# A minibinder against a DUF6265 domain-containing protein

The starting design was a 90-residue minibinder that laid two helices across strands and adjoining loops of a DUF6265 domain-containing protein from Pseudomonadota. All structures and binding outcomes described here were computed, and none was measured experimentally.

Target sequence: MKHALIALAFSAGCTSTQLQAASPAAPPDHPLQWITDCWISESGAAKEVWSEAEAGYLFGYAVTLKEGGVSFFEQMRIQPGPLYVLNVYPKGIGPSKFVESLQGDQSITFINGAHDYPQLIHYQRLGDELHAHIALEDGTNRRDFAYQSCLN

Starting binder sequence: MIKETLESKNLVLRATKDGNIVTISLYLRDDNGKETLEAQAILENVKSTNELFDEVLDVMQEVHDKFPGVSVENYRIVYRQFDKVIKKFV

Here is the predicted structure of the unmutated complex.
Amino acid sequence: MKHALIALAFSAGCTSTQLQAASPAAPPDHPLQWITDCWISESGAAKEVWSEAEAGYLFGYAVTLKEGGVSFFEQMRIQPGPLYVLNVYPKGIGPSKFVESLQGDQSITFINGAHDYPQLIHYQRLGDELHAHIALEDGTNRRDFAYQSCLN
Amino acid sequence: MIKETLESKNLVLRATKDGNIVTISLYLRDDNGKETLEAQAILENVKSTNELFDEVLDVMQEVHDKFPGVSVENYRIVYRQFDKVIKKFV
Repeated sequence: MKHALIALAFSAGCTSTQLQAASPAAPPDHPLQWITDCWISESGAAKEVWSEAEAGYLFGYAVTLKEGGVSFFEQMRIQPGPLYVLNVYPKGIGPSKFVESLQGDQSITFINGAHDYPQLIHYQRLGDELHAHIALEDGTNRRDFAYQSCLN
Repeated sequence: MIKETLESKNLVLRATKDGNIVTISLYLRDDNGKETLEAQAILENVKSTNELFDEVLDVMQEVHDKFPGVSVENYRIVYRQFDKVIKKFV
């Protein structure tokens, strides 16, 4: 009697209807899915990682290495909207906010004209490379970064 | 009083500062040129440009939710114009 009741209670708790679609039609790609990867500079000294989309958000971090230690880090997110917003937390301090001003097929530009530097952040994917630059909004004081996909 | 009107096609943003009051108003213009106020934020004693960016993005989100047919390019063009003048309102 007790064993039958325990078995019934356990079968009432049974559960998992794991829905398995056939190998899946992926959900529609996020418009910025082209940025989601692990990215590393040719020297190996700079790394930037962008997550797969979660409810329209992308999350990321960047790390710069020098002599076996971390010399710089930041956390980041791109939040959805009619315009994407890049939130950056250099060394955990922020956010500094940069708002989408342009989007191409595999590129995006974020701006903040009130920021001292940078005022513009640009990303572009070219094949398996990610190219970024930062600048003032008029294009001066530009710095470029090039990354390739991380090795397995 | 500071006033900026920033527009692309049927999307019109007006920002004003009168004393310590900043008002952000987003209108849609119809085919006859009539503007209807669709979203507004009123801020007192704005302390930072981040606060203004947040409020502009909020009114844009509100209009986008109501009128999904307004092209995202219009929001980009209006925002690029606002970005150039935002410091006037802080």

On the binder's first helix, Leu57 rested against target Val85 and Val99, Phe53 met target Asn112, and Asp54 formed a salt bridge with target Lys97. On the second, Tyr79 covered target Leu83 and Val99, and Arg76 paired with target Glu100. Binder Arg80 and Asp83 were hydrogen-bonded to the target backbone at Ser101 and Gly113, respectively. Each variant was made from, and compared with, the best design up to that point, called the parent sequence.

## Around target Leu83 and beyond

The predicted effect of Met60Trp+Arg76Asn+Asp83Tyr on binding was strongly unfavorable. No reliable pose emerged, leaving only the old contacts to reason from. Asn76 lacked the charge to pair with target Glu100, Tyr83 may have disrupted the hydrogen bond to target Gly113, and Trp60 put a large ring where methionine had grazed target Pro82 and Leu83. Any of these could have contributed.

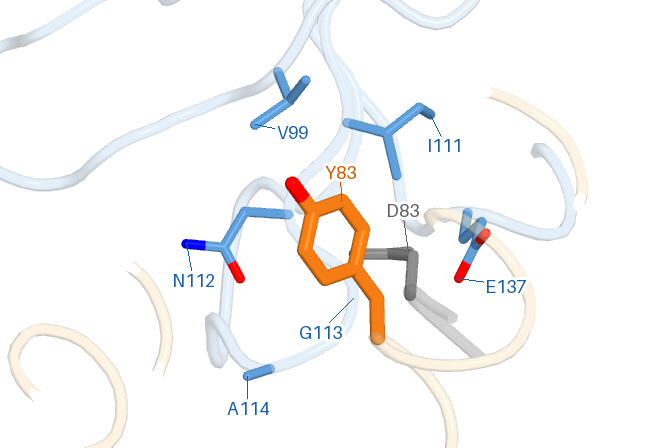
Asp83Tyr is shown near target Ile111, Asn112, Gly113 and Glu137, with the old side chain gray, the new one orange and target residues blue. The close-ups each come from a single predicted structure, whose polar contacts are dashed; a bond that most other predictions lack is treated as absent in the text.

Introduced into the parent sequence, Met60Phe produced a gain in predicted binding and was carried forward. Where methionine had only brushed target Pro82 and Leu83, phenylalanine settled against Leu83. Its rigid ring probably covered this nonpolar patch better than the flexible thioether had.

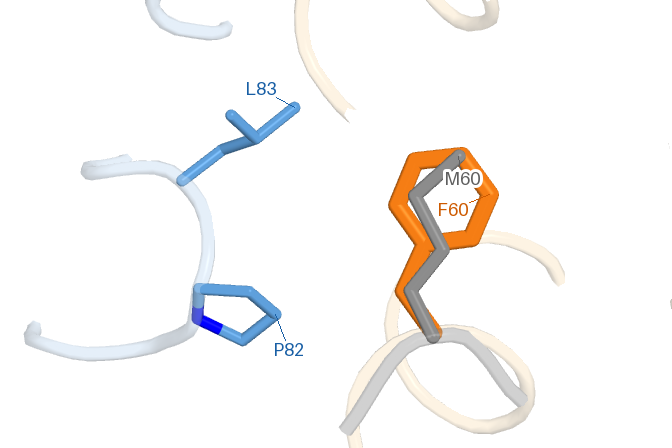
Met60Phe is shown beside target Pro82 and Leu83.

Asn10Ala was expected to strengthen binding, and it too was retained. The position lay in a binder loop, and neither side chain made lasting contact with the target, so the contacts did not explain the gain.

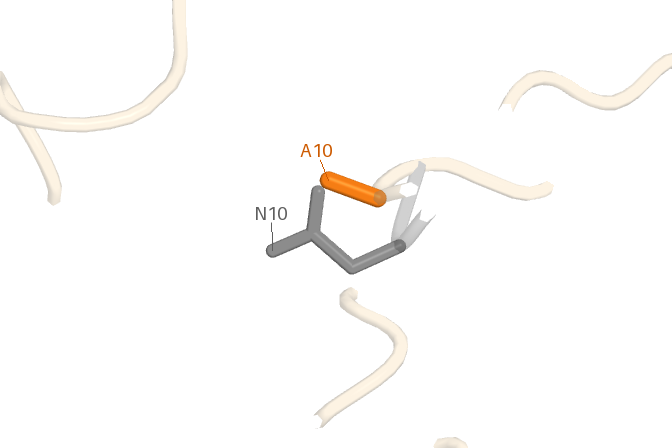
Asn10Ala is shown with no target residue near enough to be drawn.

## The helix faces over the target strands

Phe53Asn+Arg76Leu+Ile86Val rendered the binder less potent in the prediction and was set aside. Leu76 still lay against target Leu83, Glu100 and Ser101 but could not form the salt bridge. Asn53 scarcely reached target Asn112, and binder Asn50 lost its hydrogen bond to the backbone of target Pro95. Val86, like isoleucine, only skimmed target Ala114. The lost polar interactions were a plausible cause, although no substitution was tested separately.

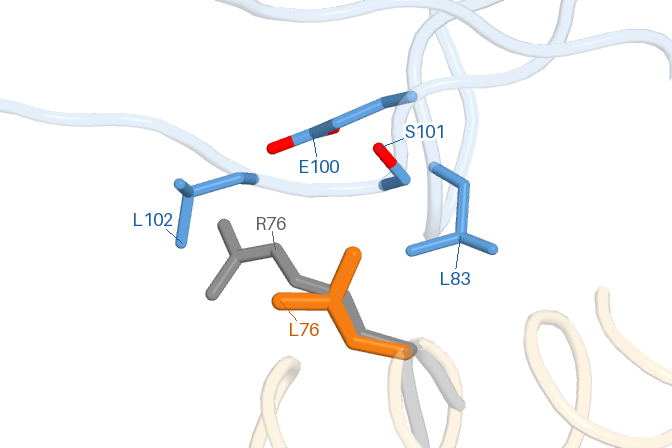
Arg76Leu is shown among target Leu83, Glu100, Ser101 and Leu102, with the old binder laid onto the new pose.

For His64Lys+Asn74Asp+Tyr79Phe, the computed effect on binding was favorable, and the variant became the parent sequence. Lys64 kept histidine's contact with target Pro82, while position 74 remained without a stable partner. Phe79 lay against target Leu83, Val99 and Ile111, as tyrosine had in the preceding parent sequence, but without a hydroxyl to accommodate.

The surrounding packing also shifted. Binder Phe53 gained target Lys97, and binder Leu57 exchanged target Val85 for Pro82 and Leu83. Binder Tyr75 and Arg76 drew away from target Pro82 and Leu83, respectively.

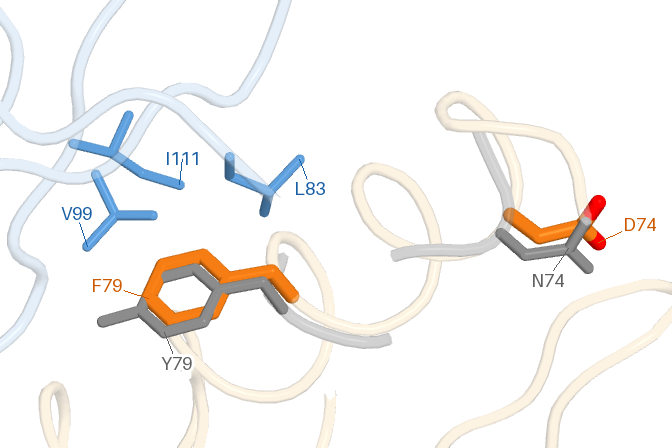
Tyr79Phe+Asn74Asp is shown with target Leu83, Val99 and Ile111.

Made alone in the new parent sequence, Phe79Tyr produced a loss in predicted binding, so phenylalanine stayed. Tyrosine met the same target residues, but contacts lapsed between binder Phe53 and target Val99, binder Leu57 and target Leu83, and binder Ile86 and target Gly113. This reversal isolated the hydroxyl, suggesting that a polar group was costly to bury on this aliphatic surface and unsettled the neighboring packing.

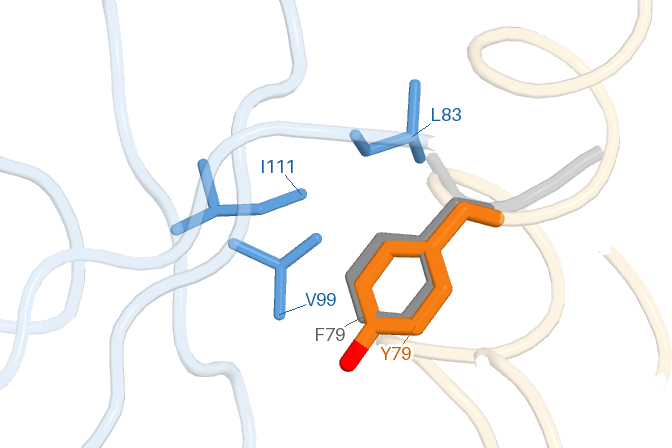
Phe79Tyr is shown against target Leu83, Val99 and Ile111.

Phe60Met+Phe67Asn+Asp83Asn was expected to leave binding about unchanged and was not adopted. Asn83 preserved the hydrogen bond to the target backbone at Gly113 and added one to target Glu137, whose negative charge had lain close to that of the aspartate. Meanwhile, binder positions 60 and 57 lost their hold on target Leu83, and loop position 67 had no steady contact before or after. Better electrostatics may have offset poorer packing, or both effects may have been small.

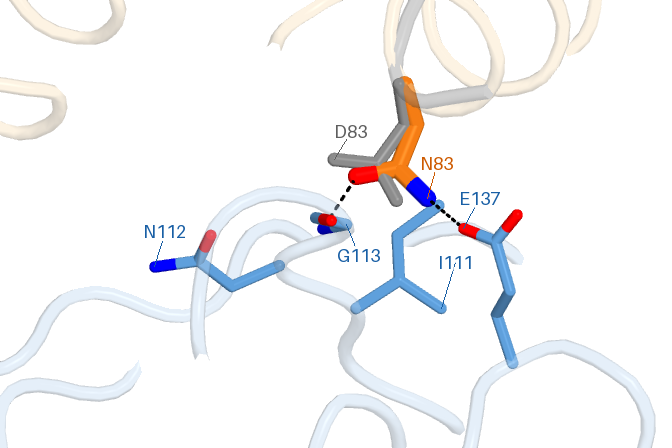
Asp83Asn is shown with target Ile111, Asn112, Gly113 and Glu137.

Phe79Ile made the modelled binder less potent than the parent sequence and was dropped. Isoleucine retained target Leu83 and Val99 but fell short of Ile111. Binder Phe53 also lost target Lys97 and Asn112, and binder Ile86 lost target Gly113. Together with the tyrosine result, this implied that position 79 needed the reach of a ring as well as a nonpolar tip.

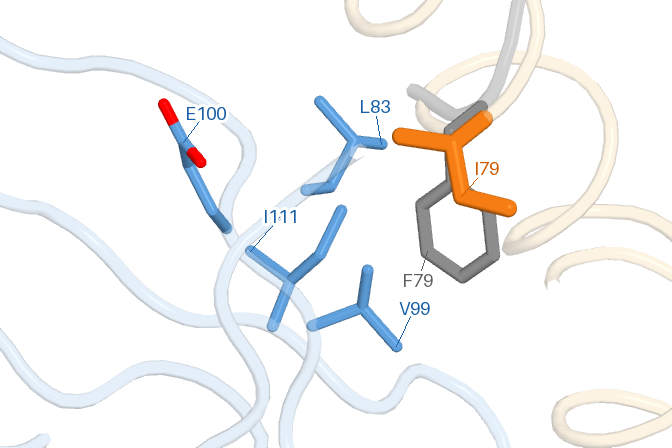
Phe79Ile is shown near target Leu83, Val99, Glu100 and Ile111.

## The flank at target Lys97 and Asn112

The predicted effect of Asp54Trp+Val72Leu+Lys87Asn was strongly unfavorable, and the parent sequence stood. Trp54 leaned on target Gln79 and Lys97 but gave up the salt bridge to the lysine. Binder Leu72 remained marginal against target Pro82 and Leu83, and binder Asn87 still met target Ala114. Elsewhere, binder Phe53 parted from target Lys97 and Val99, and binder Ile86 from target Gly113. Bulk may have been a poor replacement for a charge pair, though the other substitutions could also have mattered.

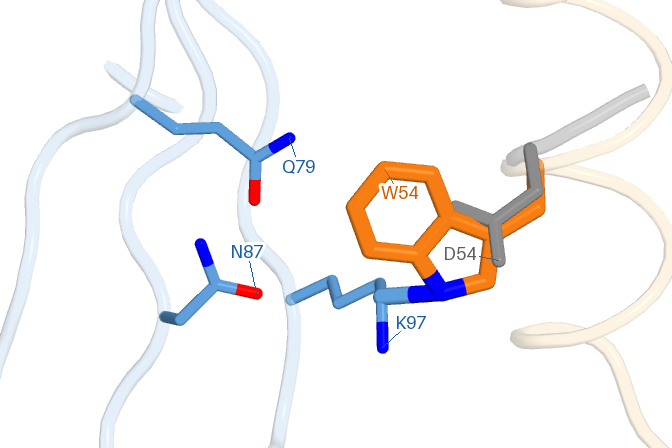
Asp54Trp is shown beside the target's Gln79, Asn87 and Lys97.

In the parent sequence, Thr49Ser+Phe53Ser+Phe60Met produced essentially no net change in computed binding and was not kept. Ser49 only grazed target Asn112 and Ala114, and Ser53 gave up the ring's contacts with target Lys97, Val99 and Asn112. Met60 lost target Leu83 and binder Phe79 lost target Ile111, while binder Arg76 regained target Leu83. The contacts did not explain why so much lost packing was tolerated.

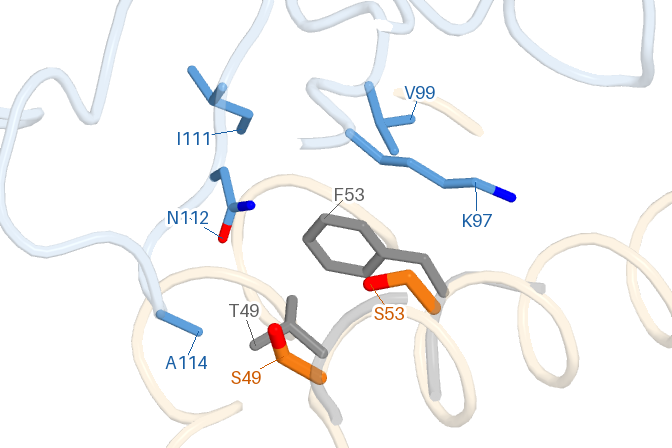
Phe53Ser+Thr49Ser is shown with target Lys97, Val99, Asn112 and Ala114.

The expectation for Asn45Asp+Phe53Met+Asp83Asn was that binding would stay about the same, and the parent sequence was again retained. Loop position 45 had no persistent target contact in either form. Met53 held target Asn112 but not Lys97 or Val99, and Asn83 again hydrogen-bonded to target Glu137. Binder Leu57 and Ile86 lost target Leu83 and Gly113, respectively. Once more, removing the like charge brought no net gain when accompanied by reduced packing.

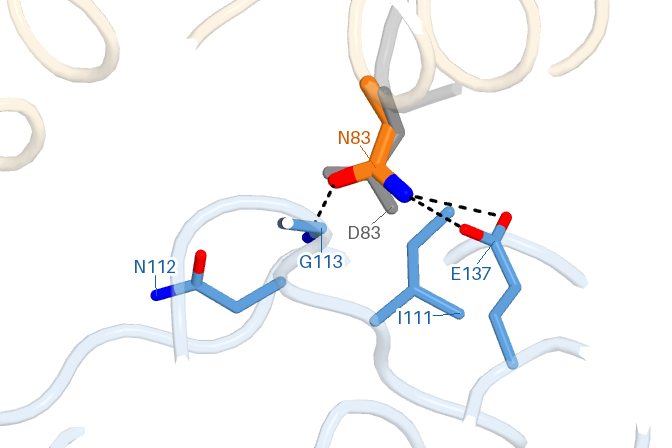
Asp83Asn is shown amid target Ile111, Asn112, Gly113 and Glu137.

## Along the second helix and its neighbors

Asp54Leu+Tyr75Glu+Arg80Ile was predicted to render the binder far less potent and was discarded. The complex could not be modelled with confidence. Leu54 removed the charge that had paired with target Lys97, and Glu75 put a carboxylate where a ring had covered target Leu83. Ile80 had no side-chain donor for the backbone of target Ser101. Each was a plausible liability, but their shares could not be separated.

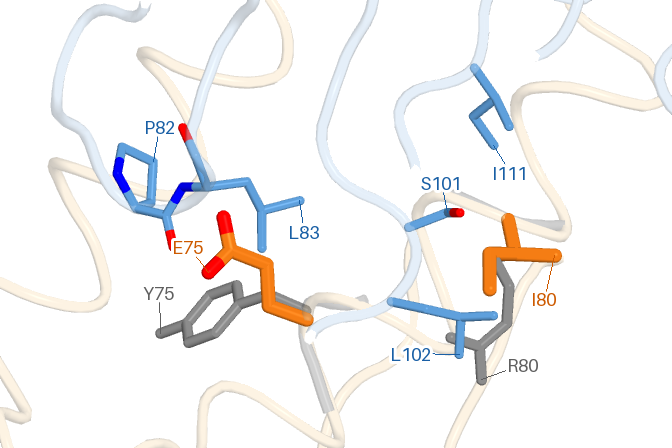
Arg80Ile+Tyr75Glu is shown near target Pro82, Leu83, Ser101 and Leu102, with the variant laid onto the earlier design's pose.

The computed effect of Leu57Val+Arg80Thr+Ile86Val was also strongly unfavorable, and the variant, which lacked a dependable pose, was rejected. In the parent sequence, Leu57 had spanned target Pro82, Leu83 and Val99, Arg80 had reached target Ser101, and Ile86 had rested on target Gly113 and Ala114. Every substitution shortened a side chain, so lost reach was a reasonable inference.

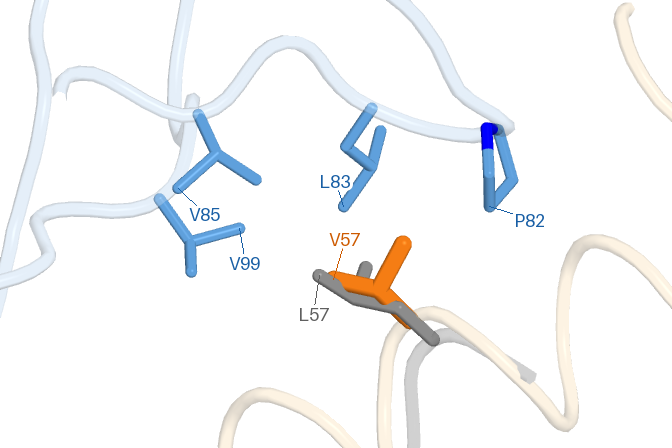
Leu57Val is shown among target Pro82, Leu83, Val85 and Val99, with the variant superimposed on the earlier design's pose.

Introduced alone, Lys87Ile produced a large loss in predicted binding and was not retained. Lysine had lain against target Ala114, and no trustworthy placement was found for the variant. That modest contact did not account for the size of the loss. A flexible, charged side chain may have suited this position better than a hydrophobic, β-branched one, which is also less favorable in a helix.

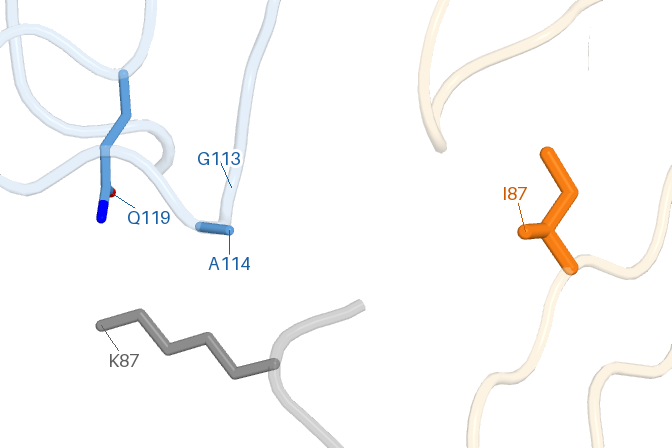
Lys87Ile is shown near target Gly113, Ala114 and Gln119, with the variant laid onto the earlier design's pose.

Val72Ile was expected to leave binding about unchanged, so valine remained. The extra carbon turned a glancing approach to target Pro82 and Leu83 into firmer packing on Leu83, but this added contact apparently contributed little.

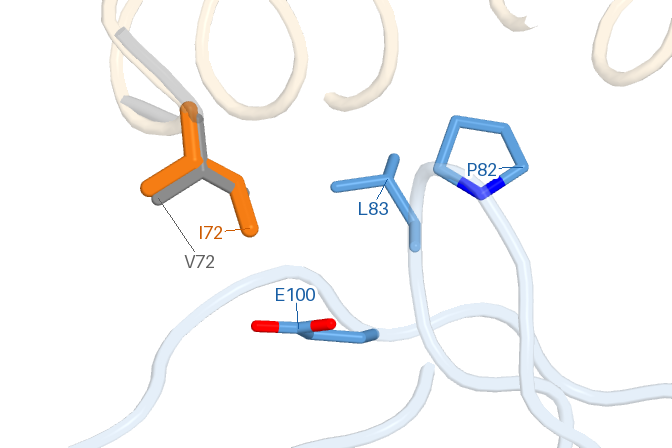
Val72Ile is shown beside target Pro82, Leu83 and Glu100.

## The interface as a whole

The best design carried Asn10Ala+Met60Phe+His64Lys+Asn74Asp+Tyr79Phe. It was predicted to bind far better than the starting design, and its interface was modelled with confidence.

Final binder sequence: MIKETLESKALVLRATKDGNIVTISLYLRDDNGKETLEAQAILENVKSTNELFDEVLDVFQEVKDKFPGVSVEDYRIVFRQFDKVIKKFV

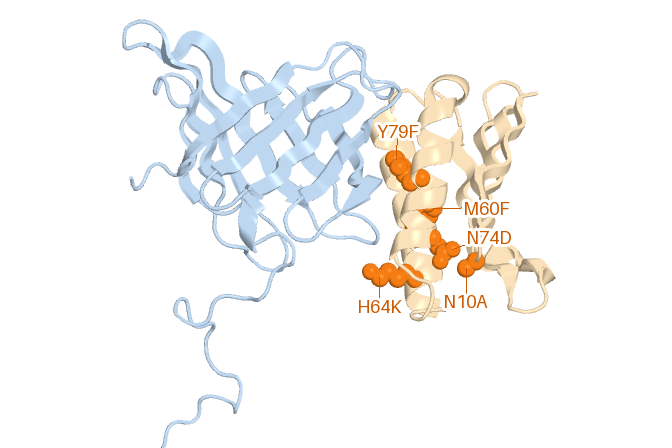
The whole final complex is shown with the target pale blue, the binder pale orange and side chains that differ from the start as orange spheres.

The predictions favored a nonpolar center over target Pro82, Leu83, Val99 and Ile111, supplied by binder Leu57, Phe60, Tyr75 and Phe79. The evidence was clearest at position 79, where phenylalanine outperformed both tyrosine and isoleucine. Phenylalanine was also preferred at position 60 when tested alone, although methionine was tolerated in combinations. Away from the interface, Ala10 was favored for reasons that remained unclear.

Around that center, the favored designs kept an acid at binder position 54 for target Lys97, arginines at 76 and 80 for target Glu100 and the Ser101 backbone, and lysine at 87 beside target Ala114. Of these, only position 87 was tested alone. Binder position 53 accepted serine or methionine in combinations, 72 accepted valine or isoleucine, and 83 kept its backbone hydrogen bond as aspartate or asparagine. The predictions argued against a hydroxyl or shorter side chain at 79, isoleucine at 87, and combinations that removed the flanking salt bridges or the long hydrogen-bond donor at 80.